The target is a phosphotyrosine protein phosphatase I domain-containing protein from an Acidobacteriota bacterium, possibly a single domain of it. The binder is a nanobody.

Target sequence: MKEILFLCQHGGAKSVIAASHFNRVAAERGLPFVATAAAAEDPYDTVPAPVADYLHREGTDVRELTPHHVAPEEIETAARIITIGCDLSGAHERWDDVPAASEDLEGSVVAIRRHVERLAEDLDGDR

Starting binder: QVQLQESGGGLVQPGGSLRLSCAASGTEFKDYNPGWYRQAPGKERELVASIVKDGMKEYAESVEGRFTISRDNVKNTLYLQMNSLKPEDTAMYYCRDYKEQSWGQGTQVTVSS

Predicted starting complex, target first:
Amino acid sequence: MKEILFLCQHGGAKSVIAASHFNRVAAERGLPFVATAAAAEDPYDTVPAPVADYLHREGTDVRELTPHHVAPEEIETAARIITIGCDLSGAHERWDDVPAASEDLEGSVVAIRRHVERLAEDLDGDR
Amino acid sequence: QVQLQESGGGLVQPGGSLRLSCAASGTEFKDYNPGWYRQAPGKERELVASIVKDGMKEYAESVEGRFTISRDNVKNTLYLQMNSLKPEDTAMYYCRDYKEQSWGQGTQVTVSS
């Protein structure tokens, strides 16, 4: 199982939404990848309630998820590193067109889903 | 070599409950993202639930609110608590470890009056 690492500033919203959607798509398509979320900066203590409520309606439970600052070993072992509105040296992709989830949750979700679908297609077609 | 052993299936009436277990050897669930899948006769194998190492849990829409995935990292065991069972939940249930693309042998769940 290869790891996909999604980063956003605080690891509690955009990156969590991306990881949740990617993991569902990967499982449905039988892709040998799993995604995790992390913070590029100071992590939240928990996933914010509006994001957790949205994910719950989608079938994703994040009540036990504790956002964490990205660890060096996560960077070293990830097959792909994607930043969403934040910076990390050595990231493979940058998704800078995703609105802040606190300002436009629906728009954030739509943008993230589009990117995740393209990423999954690329990984499925790779090789 | 990863080995997975499912148990806890059986015959149950609609509205009943079962708890599935998957014991693993040769791998540790805390380091991977294990899941439960099921396959009904004549249908494709589908995801039921999965859990990632950071605590995120994913559920199929058809089982949301009725099934709960959990794991015990000390016992290296994955669980699926199934409540409010329906005839459409009848299937062979499989545990999966994605690293080795390994499947367990499965445990049959039959929901019938």

Residues are numbered sequentially along each chain, not by an antibody scheme. Every structure and every effect on binding here comes from computational prediction, not measurement.

The starting binder leans mainly on its CDR2 loop. Its M56 rests against target S20, T60, V62 and L65, while its E58 touches and hydrogen-bonds to target S20 and T60. Binder K57 and Y59 pair backbone to backbone with target D61 and G59, and salt bridges join binder K53 to target E3 and binder K57 to target E64. Elsewhere, binder N33 meets target V34, binder Y98 meets target M1, and the binder's own E64 touches target G59.

Each trial alters the incumbent, the best design so far, and is compared with it.

## Trial 1: Y98->R

Binder Y98, in CDR3, lies against target M1. Does Y98->R weaken the predicted interaction?

No, it is essentially unaffected, and the incumbent stays. Arginine keeps M1, reaches target A27 and hydrogen-bonds to the backbone of target F33, while binder K99 also meets M1. These additions apparently offer no net advantage over tyrosine.

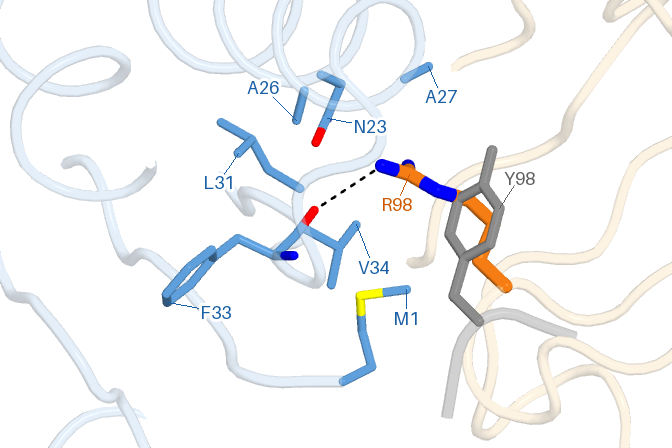
Y98->R near target M1, A27 and F33, with the old side chain gray, the new one orange and target residues blue. Only one of the repeated predictions is pictured each time, with dashes for its possible hydrogen bonds; some don't hold up in repeat predictions, and the text doesn't count them.

## Trial 2: Y59->L

Binder Y59, in CDR2, shares a backbone hydrogen bond with target G59. Where does the Y59->L variant land relative to the incumbent?

Below it in predicted binding, so it is dropped. No reliable placement emerges for this variant. Leucine has the same backbone groups, so the missing ring may be what matters.

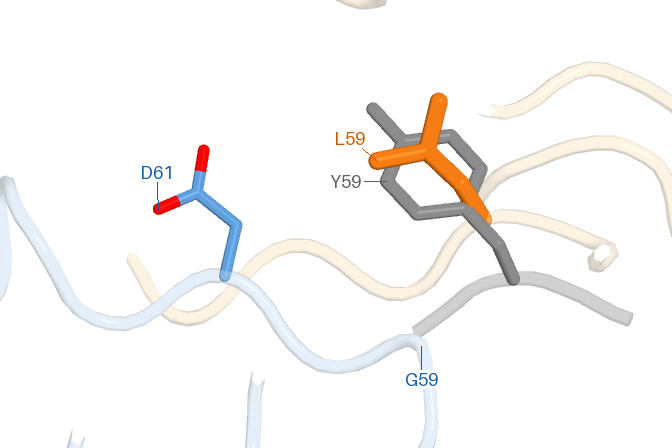
Y59->L beside target G59 and D61.

## Trial 3: E58->I

Binder E58, in CDR2, touches and hydrogen-bonds to target S20 and T60. Any predicted binding penalty from E58->I?

None; it is a large bonus, and this variant becomes the incumbent. Isoleucine settles against target helix residues N23 and R24, and binder framework residue L47 gains contact with target A27. Burying a carboxylate is costly, and a hydrocarbon side chain probably suits this spot better even without the hydrogen bonds.

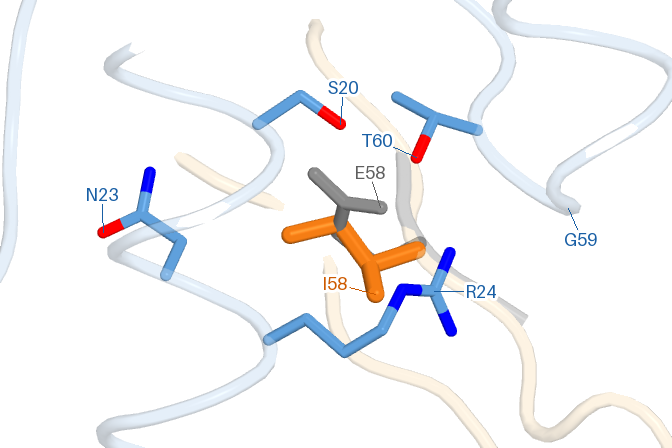
E58->I among target S20, N23, R24 and T60.

## Trial 4: Y59->L with I58

In the new incumbent, binder Y59 touches target G59, pairs with its backbone, and uses its own backbone to hydrogen-bond to target R24. Does Y59->L weaken the predicted interaction here?

Yes, it does, and Y59 stays. Leucine keeps the hydrogen bonds but loses the close fit against G59. The flat ring may support this stretch of the binder better than a branched chain does.

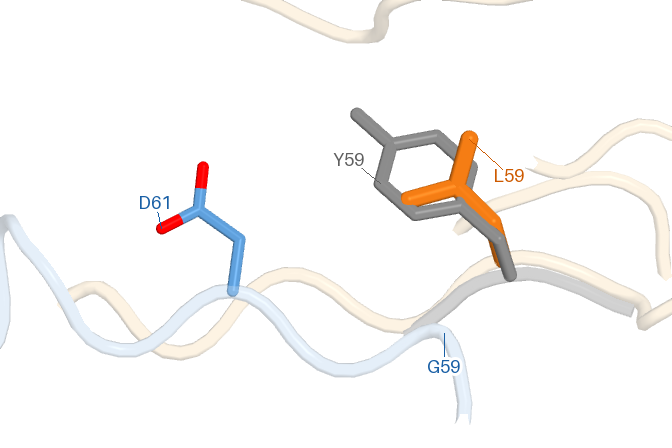
Y59->L on the I58 background, near target G59 and D61.

## Trial 5: V52->I and I58->V

In CDR2, binder V52 only grazes target N23, V34 and A35, while I58 rests on N23 and R24. Where does the variant with V52->I and I58->V land?

Far below the incumbent in predicted binding; both substitutions are dropped. I52 sits against V34 and binder E64 touches target G59, but V58 keeps only R24. Losing N23 could be the cost, though neither substitution is tested alone.

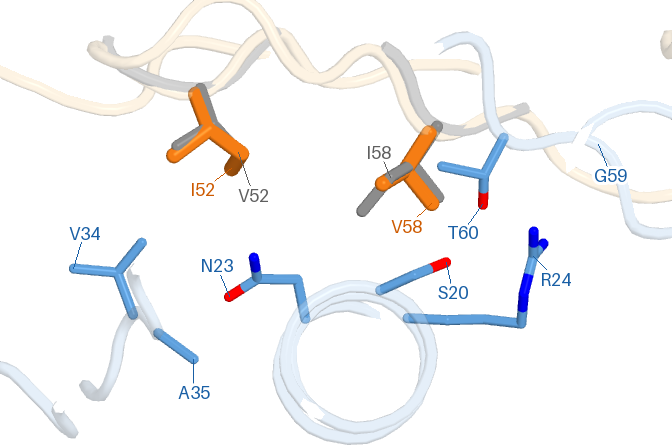
V52->I and I58->V near target N23, R24, V34 and A35.

## Trial 6: N33->P

Binder N33, in CDR1, rests on V34 in a target strand. Any predicted penalty from N33->P?

None, and no bonus either, so N33 stays. Proline makes no lasting target contact, while binder Y32 picks up target M1. Either the V34 contact is worth little or the new one compensates.

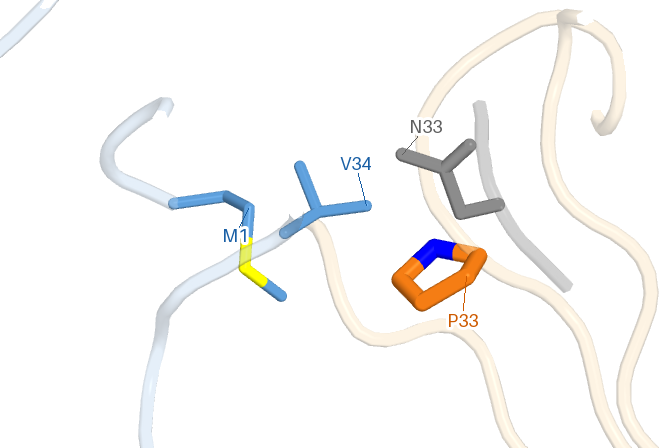
N33->P near target M1 and V34.

## Trial 7: D54->H and M56->G

In CDR2, binder D54 touches target L65, and M56 nestles among target A19, S20, T60, V62 and L65. Do D54->H and M56->G together weaken the predicted interaction?

Yes, greatly, and both are discarded. The variant cannot be placed with confidence. Glycine would leave a largely nonpolar pocket empty and loosen the loop, a plausible cause, although histidine may contribute.

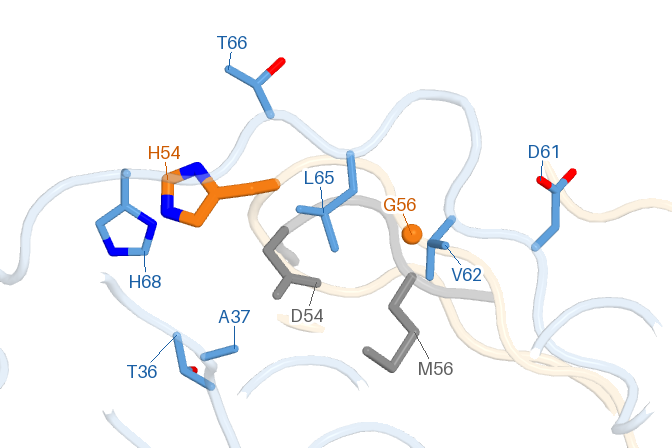
D54->H and M56->G near target V62, L65 and H68.

## Trial 8: Y98->W

Binder Y98 still touches target M1. Where does Y98->W land relative to the incumbent?

On par in predicted binding, so tyrosine stays. Tryptophan spreads across target M1, N23, A27 and V34. As with arginine, wider contact brings no clear gain, suggesting that this position is not selective.

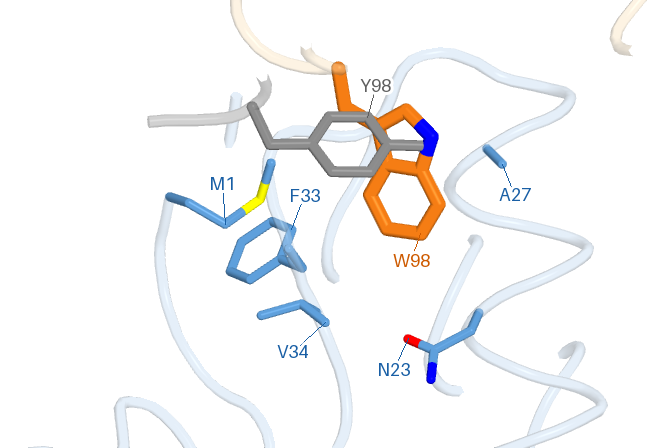
Y98->W near target M1, N23, A27 and V34.

## Trial 9: M56->Y

Binder M56 occupies the pocket formed by target A19, S20, T60, V62 and L65. Any predicted penalty from M56->Y?

Yes, a large one, and methionine stays. Tyrosine keeps S20, V62 and L65 but loses A19 and T60. New contacts from binder Y32 to target M1, and from binder Q101 to the backbone of target G30, do not make up for it. A rigid ring probably cannot follow the pocket as flexible methionine does.

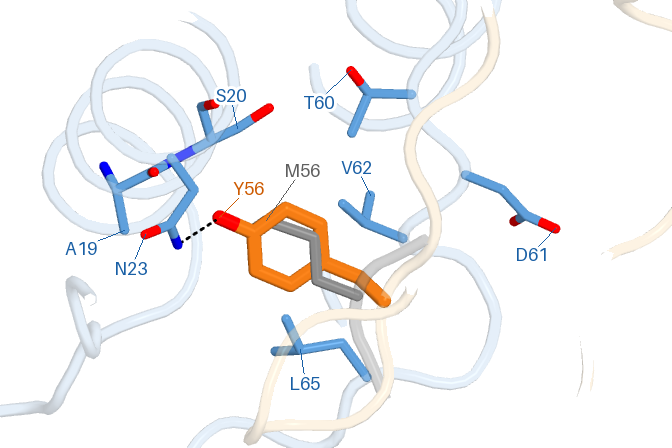
M56->Y among target A19, S20, T60, V62 and L65.

## Trial 10: I58->S

Binder I58 lies along target N23 and R24. Does I58->S weaken the predicted interaction?

Yes, sharply, so isoleucine stays. The serine variant has no dependable modelled position on the target. Since glutamate also does far worse than isoleucine, the site seems to need nonpolar bulk, and removing the charge is not enough.

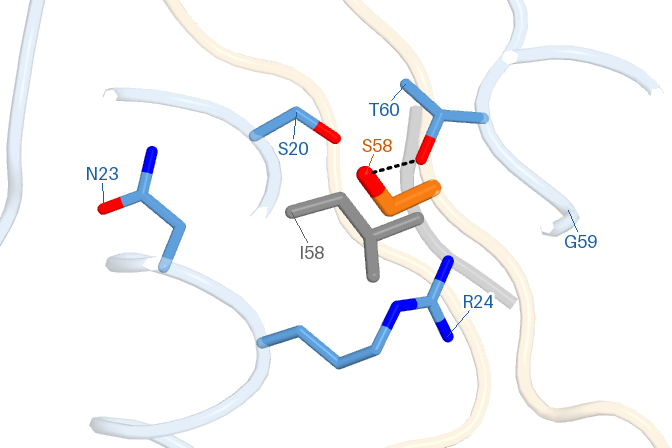
I58->S near target S20, N23 and R24.

## Trial 11: Y59->F

Binder Y59 touches target G59 and hydrogen-bonds through its backbone to G59 and R24. Where does Y59->F land?

Level with the incumbent in predicted binding, so it is not adopted. The hydrogen bonds survive, and the hydroxyl appears dispensable. Phenylalanine loses the close fit against G59 just as leucine does, so target contacts do not explain why the ring fares better.

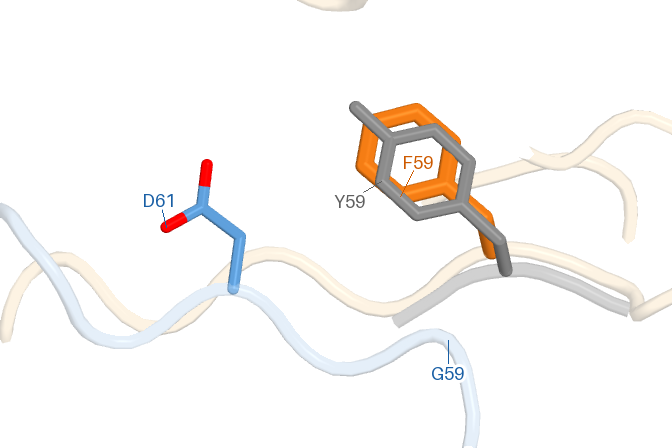
Y59->F beside target G59 and D61.

## Trial 12: Y59->I and Y98->F

Binder Y59 engages target R24 and G59, and Y98 touches target M1. Any predicted penalty from combining Y59->I with Y98->F?

Yes, a penalty, and neither is kept. I59 retains the hydrogen bonds without nestling against G59, and F98 still meets M1. The leucine results make the lost ring at 59 the likelier cause, but this pair cannot settle it.

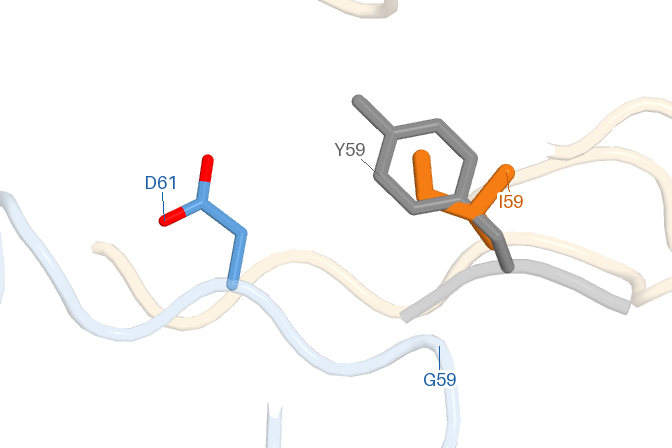
Y59->I beside target G59 and D61.

## Trial 13: D54->F

Binder D54 sits against target L65. Does D54->F weaken the predicted interaction?

No, it is about the same, and aspartate stays. Phenylalanine meets target T36 and H68 instead, while binder I58 loses target R24. The gains and losses may simply cancel.

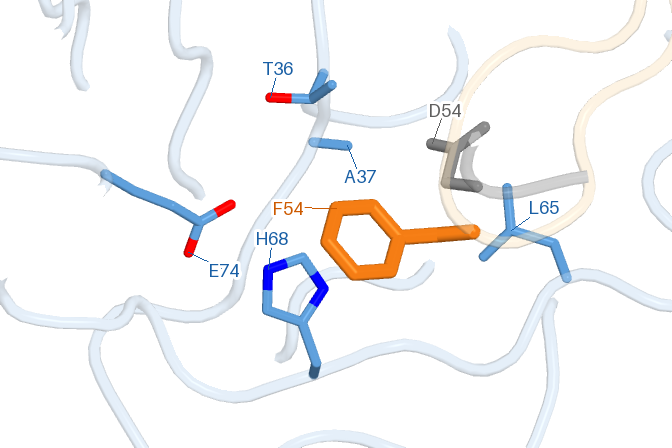
D54->F near target T36, L65 and H68.

## Trial 14: Y98->F and K99->T

In CDR3, binder Y98 rests on target M1, which K99 only brushes. Where does the variant with Y98->F and K99->T land?

Above the incumbent in predicted binding, and both substitutions carry forward. F98 touches M1 and target A27, while T99 still only brushes M1. Shedding a hydroxyl and a charge may suit this nonpolar patch, but neither substitution can take the credit alone.

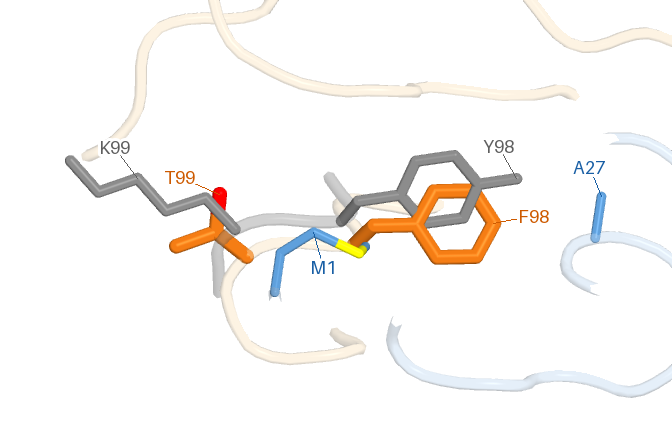
Y98->F and K99->T near target M1 and A27.

## Trial 15: Y32->N

Binder Y32, in CDR1, has no consistent contact with the target. Any predicted penalty from Y32->N?

None, nor any bonus, and Y32 stays. Asparagine just grazes target M1, as fits a position on the fringe of the interface.

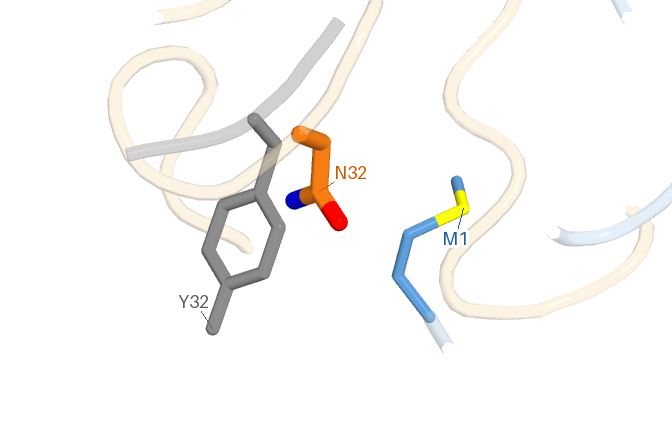
Y32->N near target M1.

## Trial 16: M56->R and F98->W

Binder M56 fills its pocket at target A19, S20, T60, V62 and L65, and F98 touches target M1 and A27. Do M56->R and F98->W weaken the predicted interaction?

Yes, severely, and both are dropped. No trustworthy arrangement of the complex emerges. Tryptophan was tolerated at 98 in an earlier incumbent, so suspicion falls on putting arginine's charge into the largely nonpolar pocket.

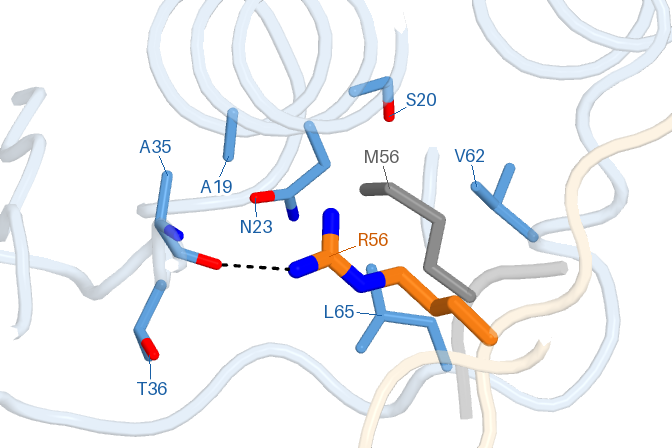
M56->R among target A19, S20, V62 and L65.

## Trial 17: F98->N

Binder F98 lies against target M1 and A27. Where does F98->N land?

On par with the incumbent in predicted binding, so F98 stays. Asparagine keeps M1 and gives up A27, which suggests that neither the ring nor the A27 contact is essential.

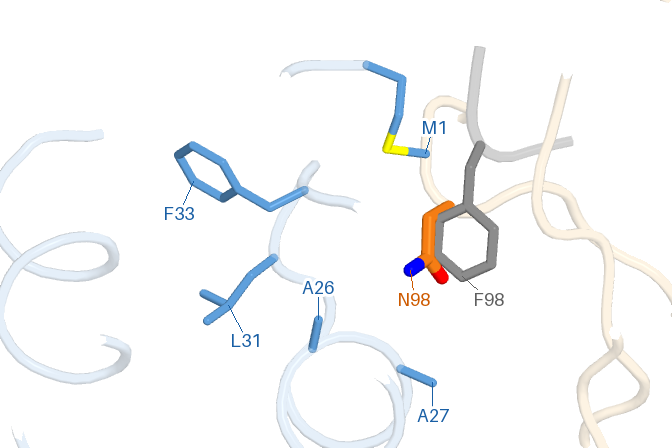
F98->N near target M1 and A27.

## Trial 18: N33->E

Binder N33 touches target V34. Any predicted penalty from N33->E?

Yes, there is a penalty, and N33 stays. Glutamate still touches V34, so the contacts do not explain the drop. Since uncharged proline was tolerated, a negative charge beside this nonpolar residue may be the problem.

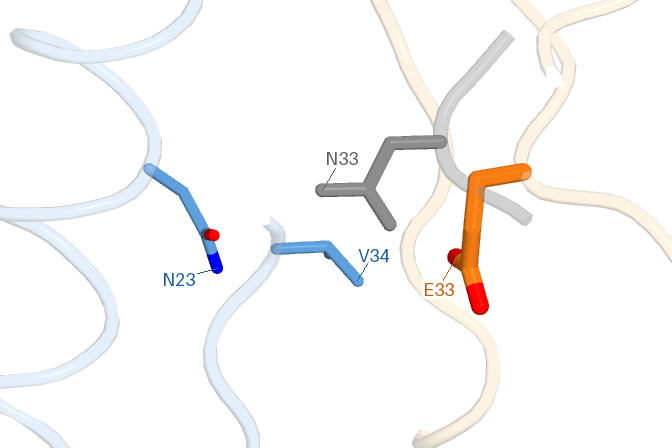
N33->E near target N23 and V34.

## Trial 19: V52->Y

Binder V52 now rests on target N23. Does V52->Y weaken the predicted interaction?

No, the interaction tightens, and this variant becomes the incumbent. Tyrosine spans N23 and target V34, and binder I58 gains target S20. The ring probably fills space between the target's helix and strand that valine leaves open.

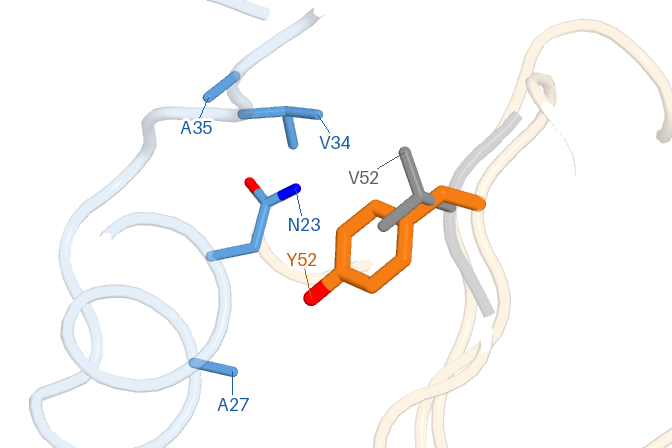
V52->Y near target N23, A27, V34 and A35.

## The best design

The best design carries V52->Y, E58->I, Y98->F and K99->T. Its predicted binding is far better than that of the start, and its interface is modelled with confidence.

Final binder: QVQLQESGGGLVQPGGSLRLSCAASGTEFKDYNPGWYRQAPGKERELVASIYKDGMKIYAESVEGRFTISRDNVKNTLYLQMNSLKPEDTAMYYCRDFTEQSWGQGTQVTVSS

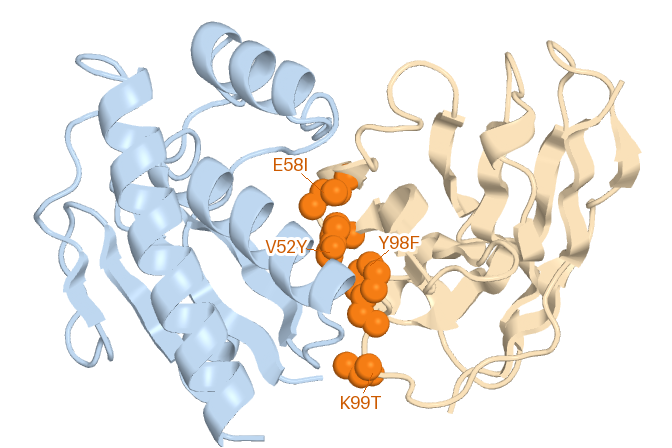
The whole final complex, with the target pale blue, the binder pale orange and the side chains that differ from the start as orange spheres.

## What this target wants

The predictions favor an interface carried by CDR2. Binder position 56 does best with flexible, nonpolar methionine in the pocket of target A19, S20, T60, V62 and L65. Position 58 favors isoleucine against target S20, N23, R24 and T60, and position 52 benefits from tyrosine across target N23 and V34. Position 59 favors an aromatic ring, either tyrosine or phenylalanine, while its backbone bonds to target R24 and G59.

Around this core, binder K53 and K57 keep their salt bridges to target E3 and E64, framework Y37 hydrogen-bonds to the backbone of target A27, and framework L47 rests on target A27 and E28. None of these is varied, so their importance is untested. Binder positions 32, 54 and 98 tolerate the single substitutions tried, and F98 with T99 is favored as a pair.

The predictions argue against tyrosine at binder position 56, glutamate or serine at 58, leucine at 59 and glutamate at 33. Glycine or arginine at 56, valine at 58 and isoleucine at 59 are also suspect, though each appears only alongside another substitution. Extra contacts alone do not ensure better predicted binding; the largest gain comes from a well-fitting nonpolar side chain against the target helix.